Student: Which surface does this antibody Fv cover on its target, the PH domain of human oxysterol-binding protein-related protein 6?

The target sequence is: PDKHEGFMLKKRKWPLKGWHKRFFVLDNGMLKYSKAPLDIQKGKVHGSIDVGLSVMSIKKKARRIDLDTEEHIYHLKVKSQDWFDAWVSKLRHHRL

The starting design is: VH: QVQLVQSGAEVKKPGASVKVSCKASGYTSTYYPIHWVRQAPGQGLEWVGWIELHGGYKFYAQKFRGRVTMTRDTSISTAYMELSRLRSDDTAVYYCAREDDYIDDLAFAYWGRGTLVTVSS VL: QAVLTQPPSVSGAPGQRVTISCTGSSSNIDGLESVHWYQQLPGTAPKLLIYGDSSRPSGVPDRFSGSKSGTSASLAITGLQAEDEADYYCQSSDFDLGVDVFGGGTQLTVL

In silico complex, binder last:
Amino acid sequence: PDKHEGFMLKKRKWPLKGWHKRFFVLDNGMLKYSKAPLDIQKGKVHGSIDVGLSVMSIKKKARRIDLDTEEHIYHLKVKSQDWFDAWVSKLRHHRL
Amino acid sequence: QVQLVQSGAEVKKPGASVKVSCKASGYTSTYYPIHWVRQAPGQGLEWVGWIELHGGYKFYAQKFRGRVTMTRDTSISTAYMELSRLRSDDTAVYYCAREDDYIDDLAFAYWGRGTLVTVSS
Amino acid sequence: QAVLTQPPSVSGAPGQRVTISCTGSSSNIDGLESVHWYQQLPGTAPKLLIYGDSSRPSGVPDRFSGSKSGTSASLAITGLQAEDEADYYCQSSDFDLGVDVFGGGTQLTVL
């Protein structure tokens, strides 16, 4: 019931610029992402974020979510307010 | 592989409503939004909004809020766009469009053939 | 509502190079959002031509290329052919407004 999944925009890591689409799966405190849902089903993951061990910042007007780990700050964007609210609620439930 | 099949042309009078459908086949995921884009005769493309099939999340361009309603039926992989209180300047071809599974950007890789909606008295 | 600016028309002779500009603002073209290009042949639906500023989907010839600098993007067509006569649209997102935006379109005539 606490599992959540869907597409969000993720800021590209330096030296690349801009935002790109990634499919995210939130489960058991871990947020994993890939290019497409089938990739995650096959275990092909581009990255993984421990939500409980990160510092989460919310920018409601911009519909942005930042997850700050020791090594990298992940910048996420969600186009609609409803979609954004669902992600924020689920991410909060998965934090320690 | 992904195909978007739209409903047929419609002729409506001012003040009426129209509901256009877009059925996705070859679809591997319900998480991709279906976008609606219209084009009045001799004019450019105008984005109307999108609906995400899995969760039913939606977002409408400001110009259409209050007149457009997007819905979906996940059992037949179909998105709908309904436009109410039609005016003559709503005459347009209405396209549905969708992103590709593996393009890691928001480009519209797949387009329906379009549905002509004519609003005339 | 935000709009991307394109010249209304461009023309060229077969074999020539033409470019089509697309100008926006820092909220839609600058380094935060990608620009995509679509070709629309008469009487048909648009077709994705360039995505992510400069990438070509499978099946699009390499004589079509895209670039972006500052708040402007450009589509270049080299080796112009008769079948390239079409309308061309740029597209991006305006994240401040939460919308997708198209350019006004450019009619390419092959002389």

Tutor: It covers several strands and their neighboring loops and helices. The target offers nonpolar side chains at F7, L9 and W83, and positive charges at R12, K21, R22, K77 and K79. Numbering runs sequentially along each chain; binder residues carry VH or VL, and the rest are the target's. Plausible as they may seem, all structures and binding effects here are computed, not measured.

Student: What happens with VH Y57W and VL D100G as a first step?

Tutor: They are expected to reduce affinity greatly. In the starting design, VH Y57 rests against D82 and VL D100 forms a salt bridge with K79. The variant cannot be placed reliably on the target. Losing the charge pair may matter, as may the bulkier ring. The start remains the template, our best design so far.

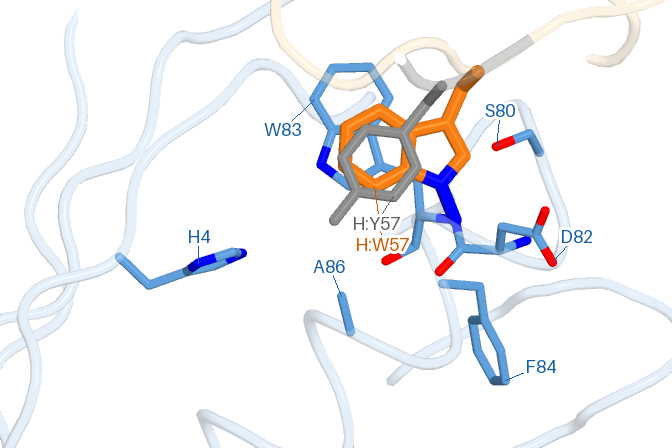
VH Y57W near target D82, W83 and A86, with the old side chain gray, the new one orange and target residues blue. Only one of the repeated predictions is pictured each time, with dashes for its possible hydrogen bonds; only those that persist from model to model count as bonds in the text.

Student: And VH Y31H with VL F95Y?

Tutor: This pair is expected to reduce affinity. VH H31 keeps the tyrosine's hydrogen bond to E5 and its packing against E5, F7 and F23. VL Y95 retains a backbone hydrogen bond to R63 but loses the phenylalanine's packing against L9, K77, V78 and K79. Its hydroxyl may suit that patch poorly, though neither replacement is isolated.

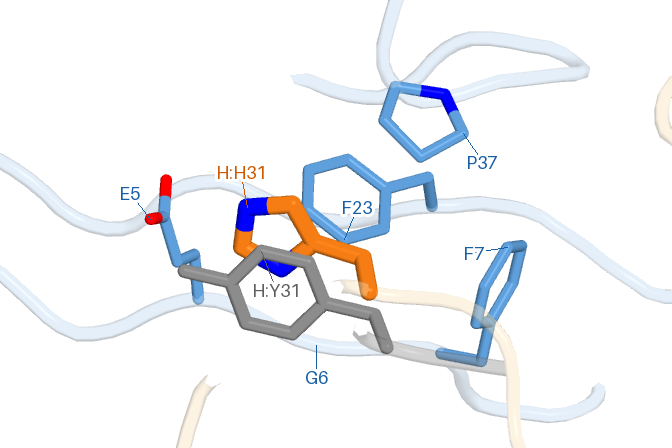
VH Y31H beside target E5, F7 and F23.

Student: What about VH Y31I alone?

Tutor: A large reduction in affinity is expected. No dependable model of the complex emerges. Isoleucine has neither a flat ring to lay against F7 and F23 nor a polar group for E5, which may explain the loss.

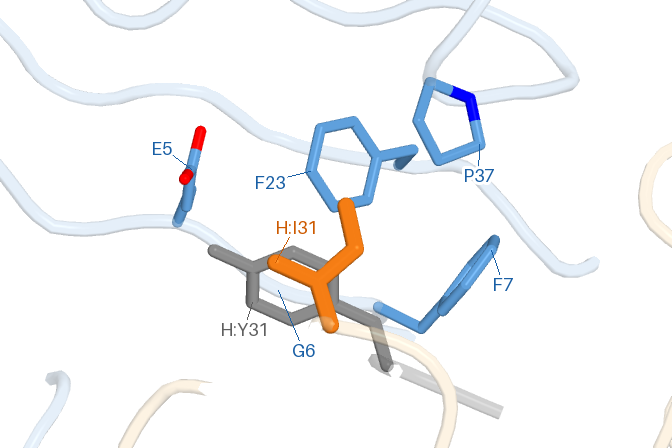
VH Y31I beside target E5, F7 and F23.

Student: Next door in CDR-H1, what does VH Y32F do?

Tutor: It is expected to enhance affinity, and it enters the template. Without its hydroxyl, the ring loses steady contact with F7, and VH Y31 loses its hydrogen bond to E5. Meanwhile, VH D101 settles against F7 and P37, and VL S93 hydrogen-bonds to K79, so the benefit may be indirect.

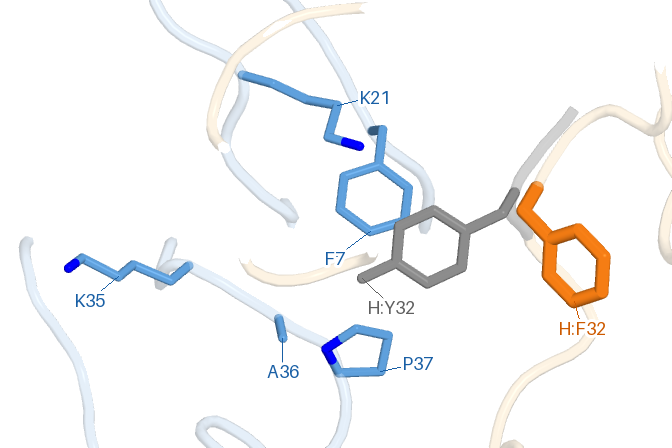
VH Y32F with target F7, K21 and P37.

Student: How do VH S29T and VH Y102A fare?

Tutor: Affinity is expected to fall sharply. VH S29 touches P37, while VH Y102 in CDR-H3 lies along K35, A36 and D39 and hydrogen-bonds to D39. The variant's placement is uncertain. Removing the ring seems the likelier cause, being the more drastic change.

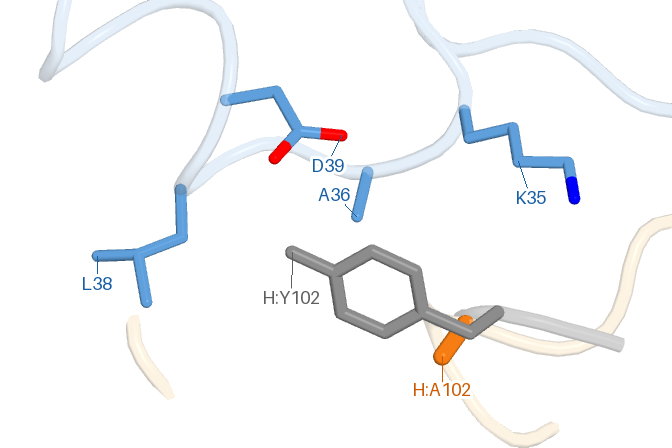
VH Y102A near target K35, A36 and D39.

Student: Elsewhere in that loop, what of VH I103L with VH L106W?

Tutor: They are expected to reduce affinity substantially. VH I103 only grazes K21, whereas leucine makes a backbone hydrogen bond to it. VH L106 touches L9, and tryptophan adds M8, K21 and K79. However, VH E99 loses its salt bridge to K21. Perhaps the large ring disturbs a charge pair worth more than the added packing.

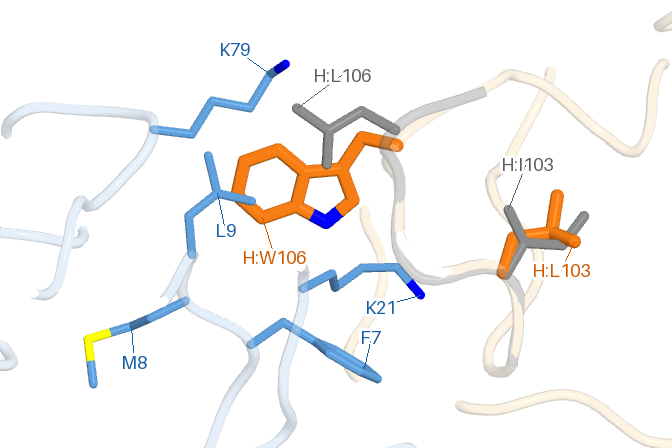
VH L106W and VH I103L near target L9, K21 and K79.

Student: In CDR-L3, what about VL S93E and VL F95W?

Tutor: This step is expected to reduce affinity greatly. Tryptophan keeps the phenylalanine's contacts, but glutamate trades serine's hydrogen bond to K79 for a glancing touch. An acid near a lysine need not form a salt bridge. The contacts do not fully explain so large a loss.

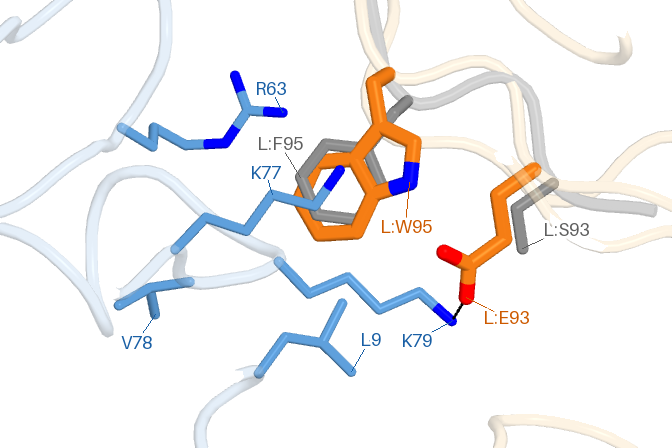
VL F95W and VL S93E with target L9, R63 and K79.

Student: And VH D101V with VH Y102F?

Tutor: Much lower affinity is expected, and no trustworthy bound structure results. In the template, VH D101 lies against F7, A36 and P37, and VH Y102 hydrogen-bonds to D39. Both replacements remove polar groups that may help position CDR-H3, but their effects cannot be separated.

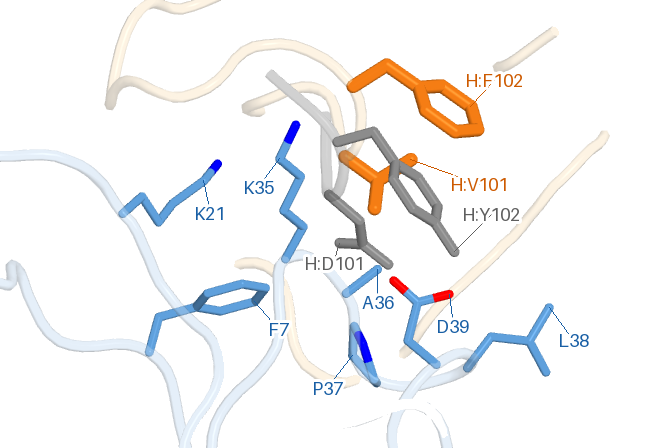
VH D101V and VH Y102F near target F7, P37 and D39.

Student: What follows from VH G55R and VL D30E?

Tutor: Together they are expected to enhance affinity, so both join the template. In CDR-H2, glycine makes no lasting contact, whereas the long arginine reaches H4 with a hydrogen bond. VH Y31 loses contact with F23, and VL position 30 has no steady partner either way. The new bond is a plausible cause, though this step does not isolate it.

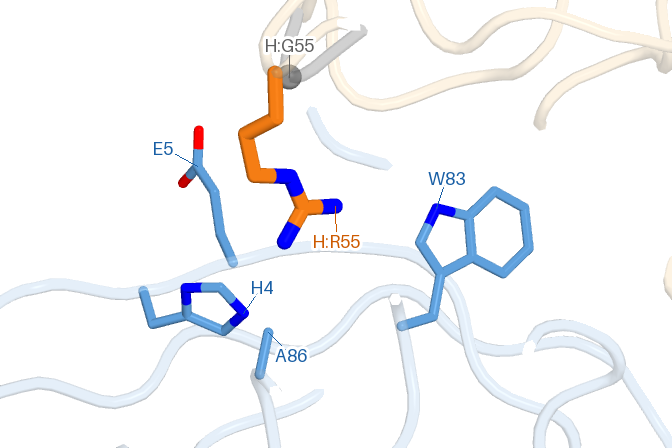
VH G55R near target H4 and E5.

Student: What if VH R55E reverses that charge?

Tutor: That is expected to reduce affinity. The bond to H4 disappears, and VH T28 loses contact with L38. Glutamate is shorter, cannot donate hydrogen bonds as arginine does, and may be repelled by nearby E5.

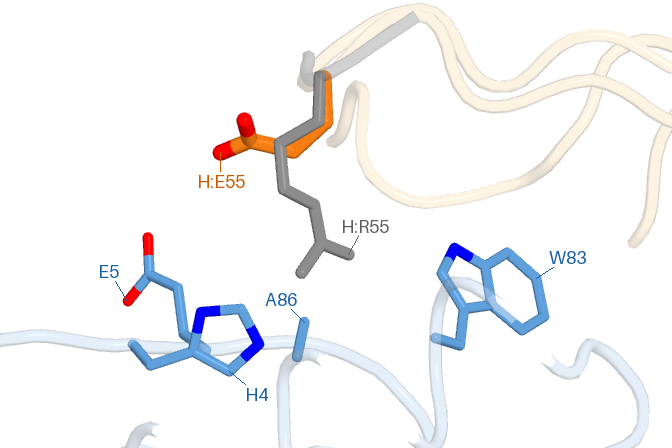
VH R55E near target H4 and E5.

Student: Further along CDR-H2, what about VH K58H?

Tutor: Predicted affinity is essentially unchanged, and the template stays. Lysine only brushes D82, and histidine finds no steady partner, suggesting that this position contributes little.

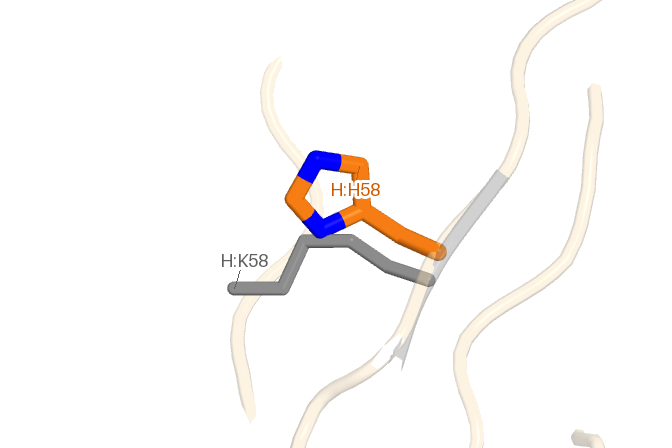
VH K58H, with no target residue close enough to be drawn.

Student: How about VH T28F with VH F32Y?

Tutor: Affinity is expected to stay about level, so neither is kept. VH T28 touches L38, and phenylalanine adds P37. The restored VH Y32 regains F7, while VH D101 loses F7 and A36. Since phenylalanine is favored at VH position 32 in the earlier step, reverting it may cancel a gain at VH position 28.

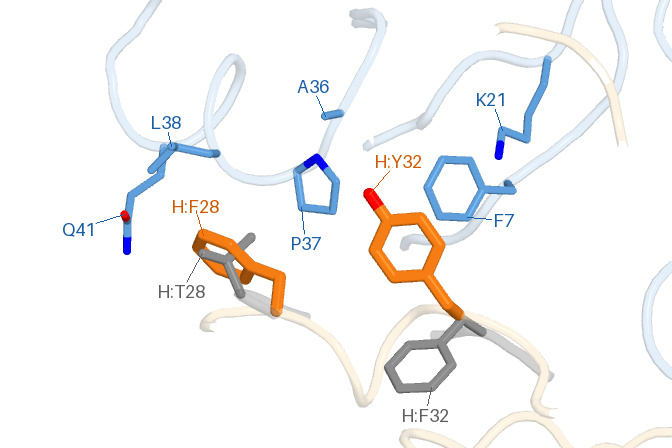
VH T28F and VH F32Y with target F7, P37 and L38.

Student: What does VL D100G do by itself?

Tutor: It is expected to reduce affinity severely. Glycine cannot form the aspartate's salt bridge to K79 and may also loosen CDR-L3; the complex has no reliable arrangement. This replacement could account for the first step's loss, leaving the effect of VH Y57W unknown.

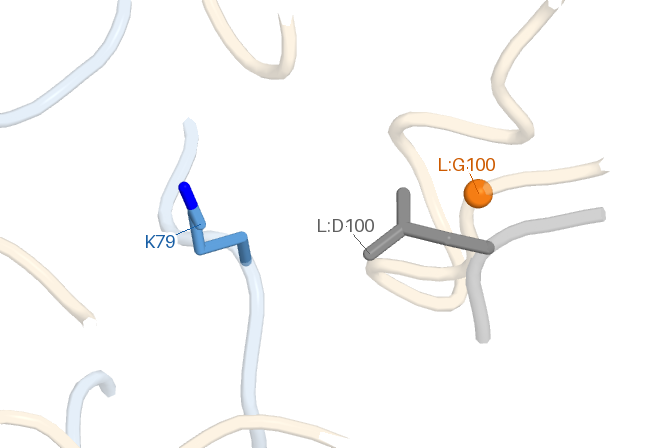
VL D100G beside target K79.

Student: And VH S29K with VH Y57R?

Tutor: A steep drop in affinity is expected. The template has VH S29 against P37 and VH Y57 against D82 and W83, but the variant's contacts cannot be assigned with confidence. Long, positive side chains may fit these spots poorly, even with acidic D82 nearby.

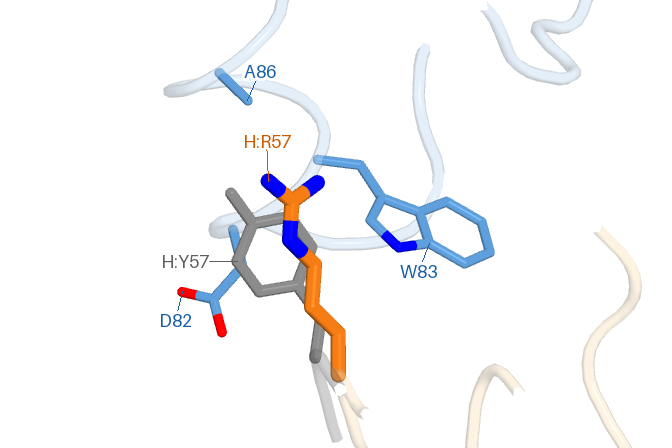
VH Y57R near target D82, W83 and A86.

Student: What about pairing VH T28F with VH T30I?

Tutor: This pairing is expected to enhance affinity, and both enter the template. Where threonine meets only L38, VH F28 spreads across the helical P37, L38 and Q41. VH Y31 also regains its bond to E5 and its packing against F7 and F23. The broad ring plausibly covers that patch better. VH position 30 has no steady contact before or after, but could help by shaping the loop.

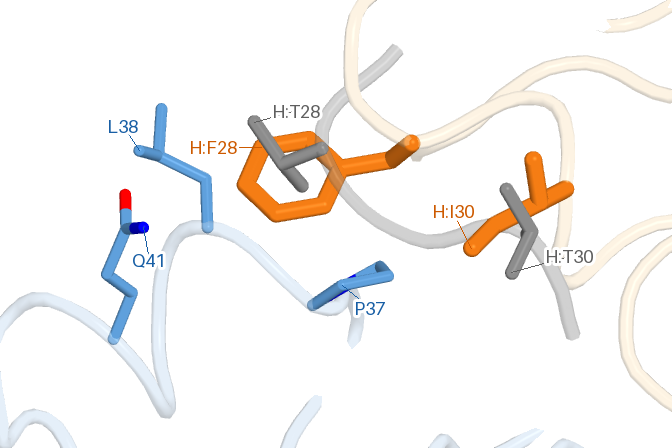
VH T28F and VH T30I near target P37, L38 and Q41.

Student: What happens with VH F28T and VH R55E?

Tutor: They are expected to reduce affinity markedly. The ring's contacts with P37, L38 and Q41 vanish, as does arginine's bond to H4, and neither new residue engages the target steadily. That fits a contribution from both sites.

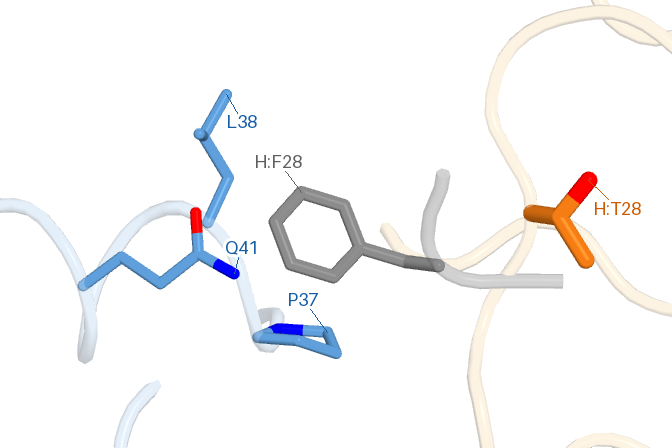
VH F28T near target P37, L38 and Q41.

Student: And VH P33T with VL E30D?

Tutor: Reduced affinity is expected. VH P33 sits against W83, whereas threonine only skims K79 and W83. VH F28 also loses its helix contacts, so proline's rigidity may hold CDR-H1 in shape. VL position 30 still has no steady partner, though an indirect effect is possible.

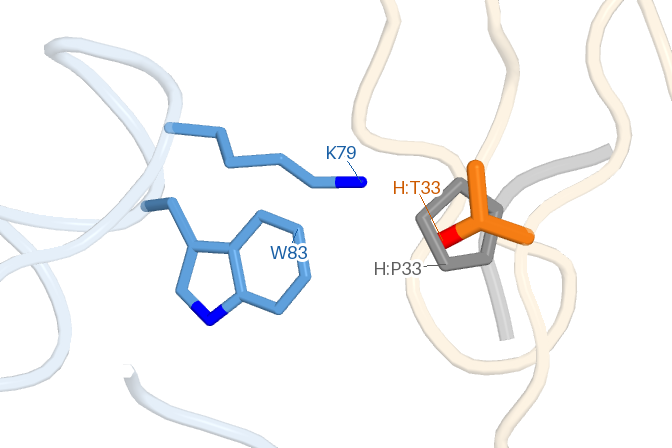
VH P33T beside target K79 and W83.

Student: What about VH D101R with VH D104H?

Tutor: These are expected to reduce affinity greatly. Arginine lies against A36 and L38, where aspartate barely reaches K35 and A36. VH H104 keeps the contact with H20 and the backbone bond to K21, but loses the salt bridges to R12 and R22. Removing two acids beside this basic surface probably outweighs the new packing.

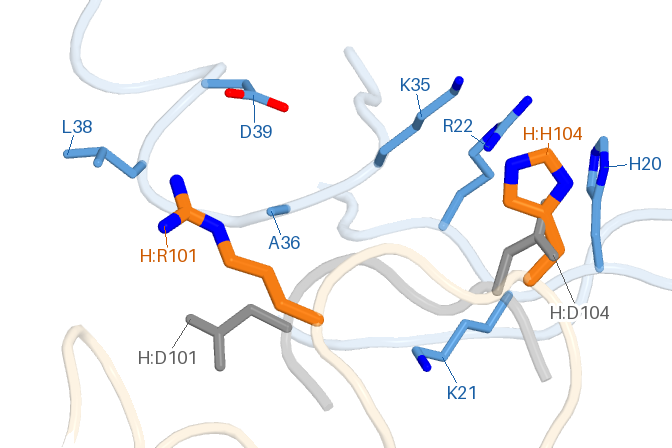
VH D104H and VH D101R near target H20, R22, A36 and L38.

Student: Which design comes out best overall?

Tutor: It carries VH T28F, VH T30I, VH Y32F, VH G55R and VL D30E, which together are expected to enhance affinity greatly over the start. Its interface is predicted with confidence, and its sequence is: VH: QVQLVQSGAEVKKPGASVKVSCKASGYFSIYFPIHWVRQAPGQGLEWVGWIELHRGYKFYAQKFRGRVTMTRDTSISTAYMELSRLRSDDTAVYYCAREDDYIDDLAFAYWGRGTLVTVSS VL: QAVLTQPPSVSGAPGQRVTISCTGSSSNIEGLESVHWYQQLPGTAPKLLIYGDSSRPSGVPDRFSGSKSGTSASLAITGLQAEDEADYYCQSSDFDLGVDVFGGGTQLTVL

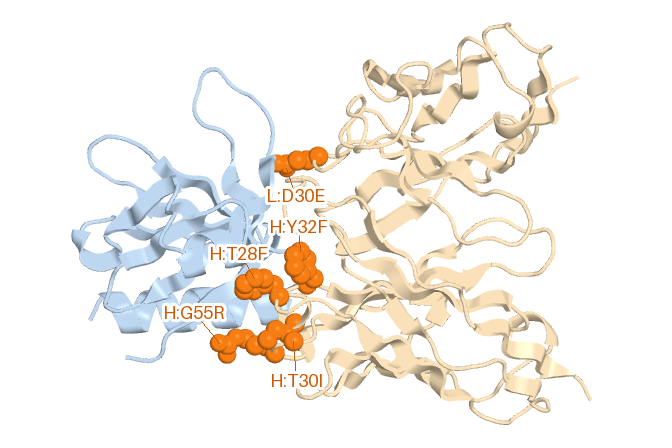
The final complex, with the target pale blue, the binder pale orange and side chains that differ from the start as orange spheres.

Student: So what does this target want from a binder?

Tutor: The predictions favor acids facing its basic residues: VH D104 at R12 and R22, VH E99 at K21 and K79, and VL E33 at K77. They also favor keeping VL D100, although its salt bridge to K79 is not among the final model's contacts. Backbone hydrogen bonds tie CDR-H3 to K21 and CDR-L3 to R63.

Around these, they favor well-fitted rings: VH F28 on P37 and L38, VH Y31 and VH F32 on F7, VH Y102 at D39, and VL F95 by L9 and V78. VH P33, VH W50 and VH Y57 gather around W83, while VH R55 supplies a long hydrogen-bond donor for H4.

They disfavor isoleucine at VH position 31, glutamate at VH position 55 and glycine at VL position 100. With less certainty, because the evidence comes from paired replacements, they also argue against stripping polar groups from CDR-H3 or enlarging VH L106 and VL F95.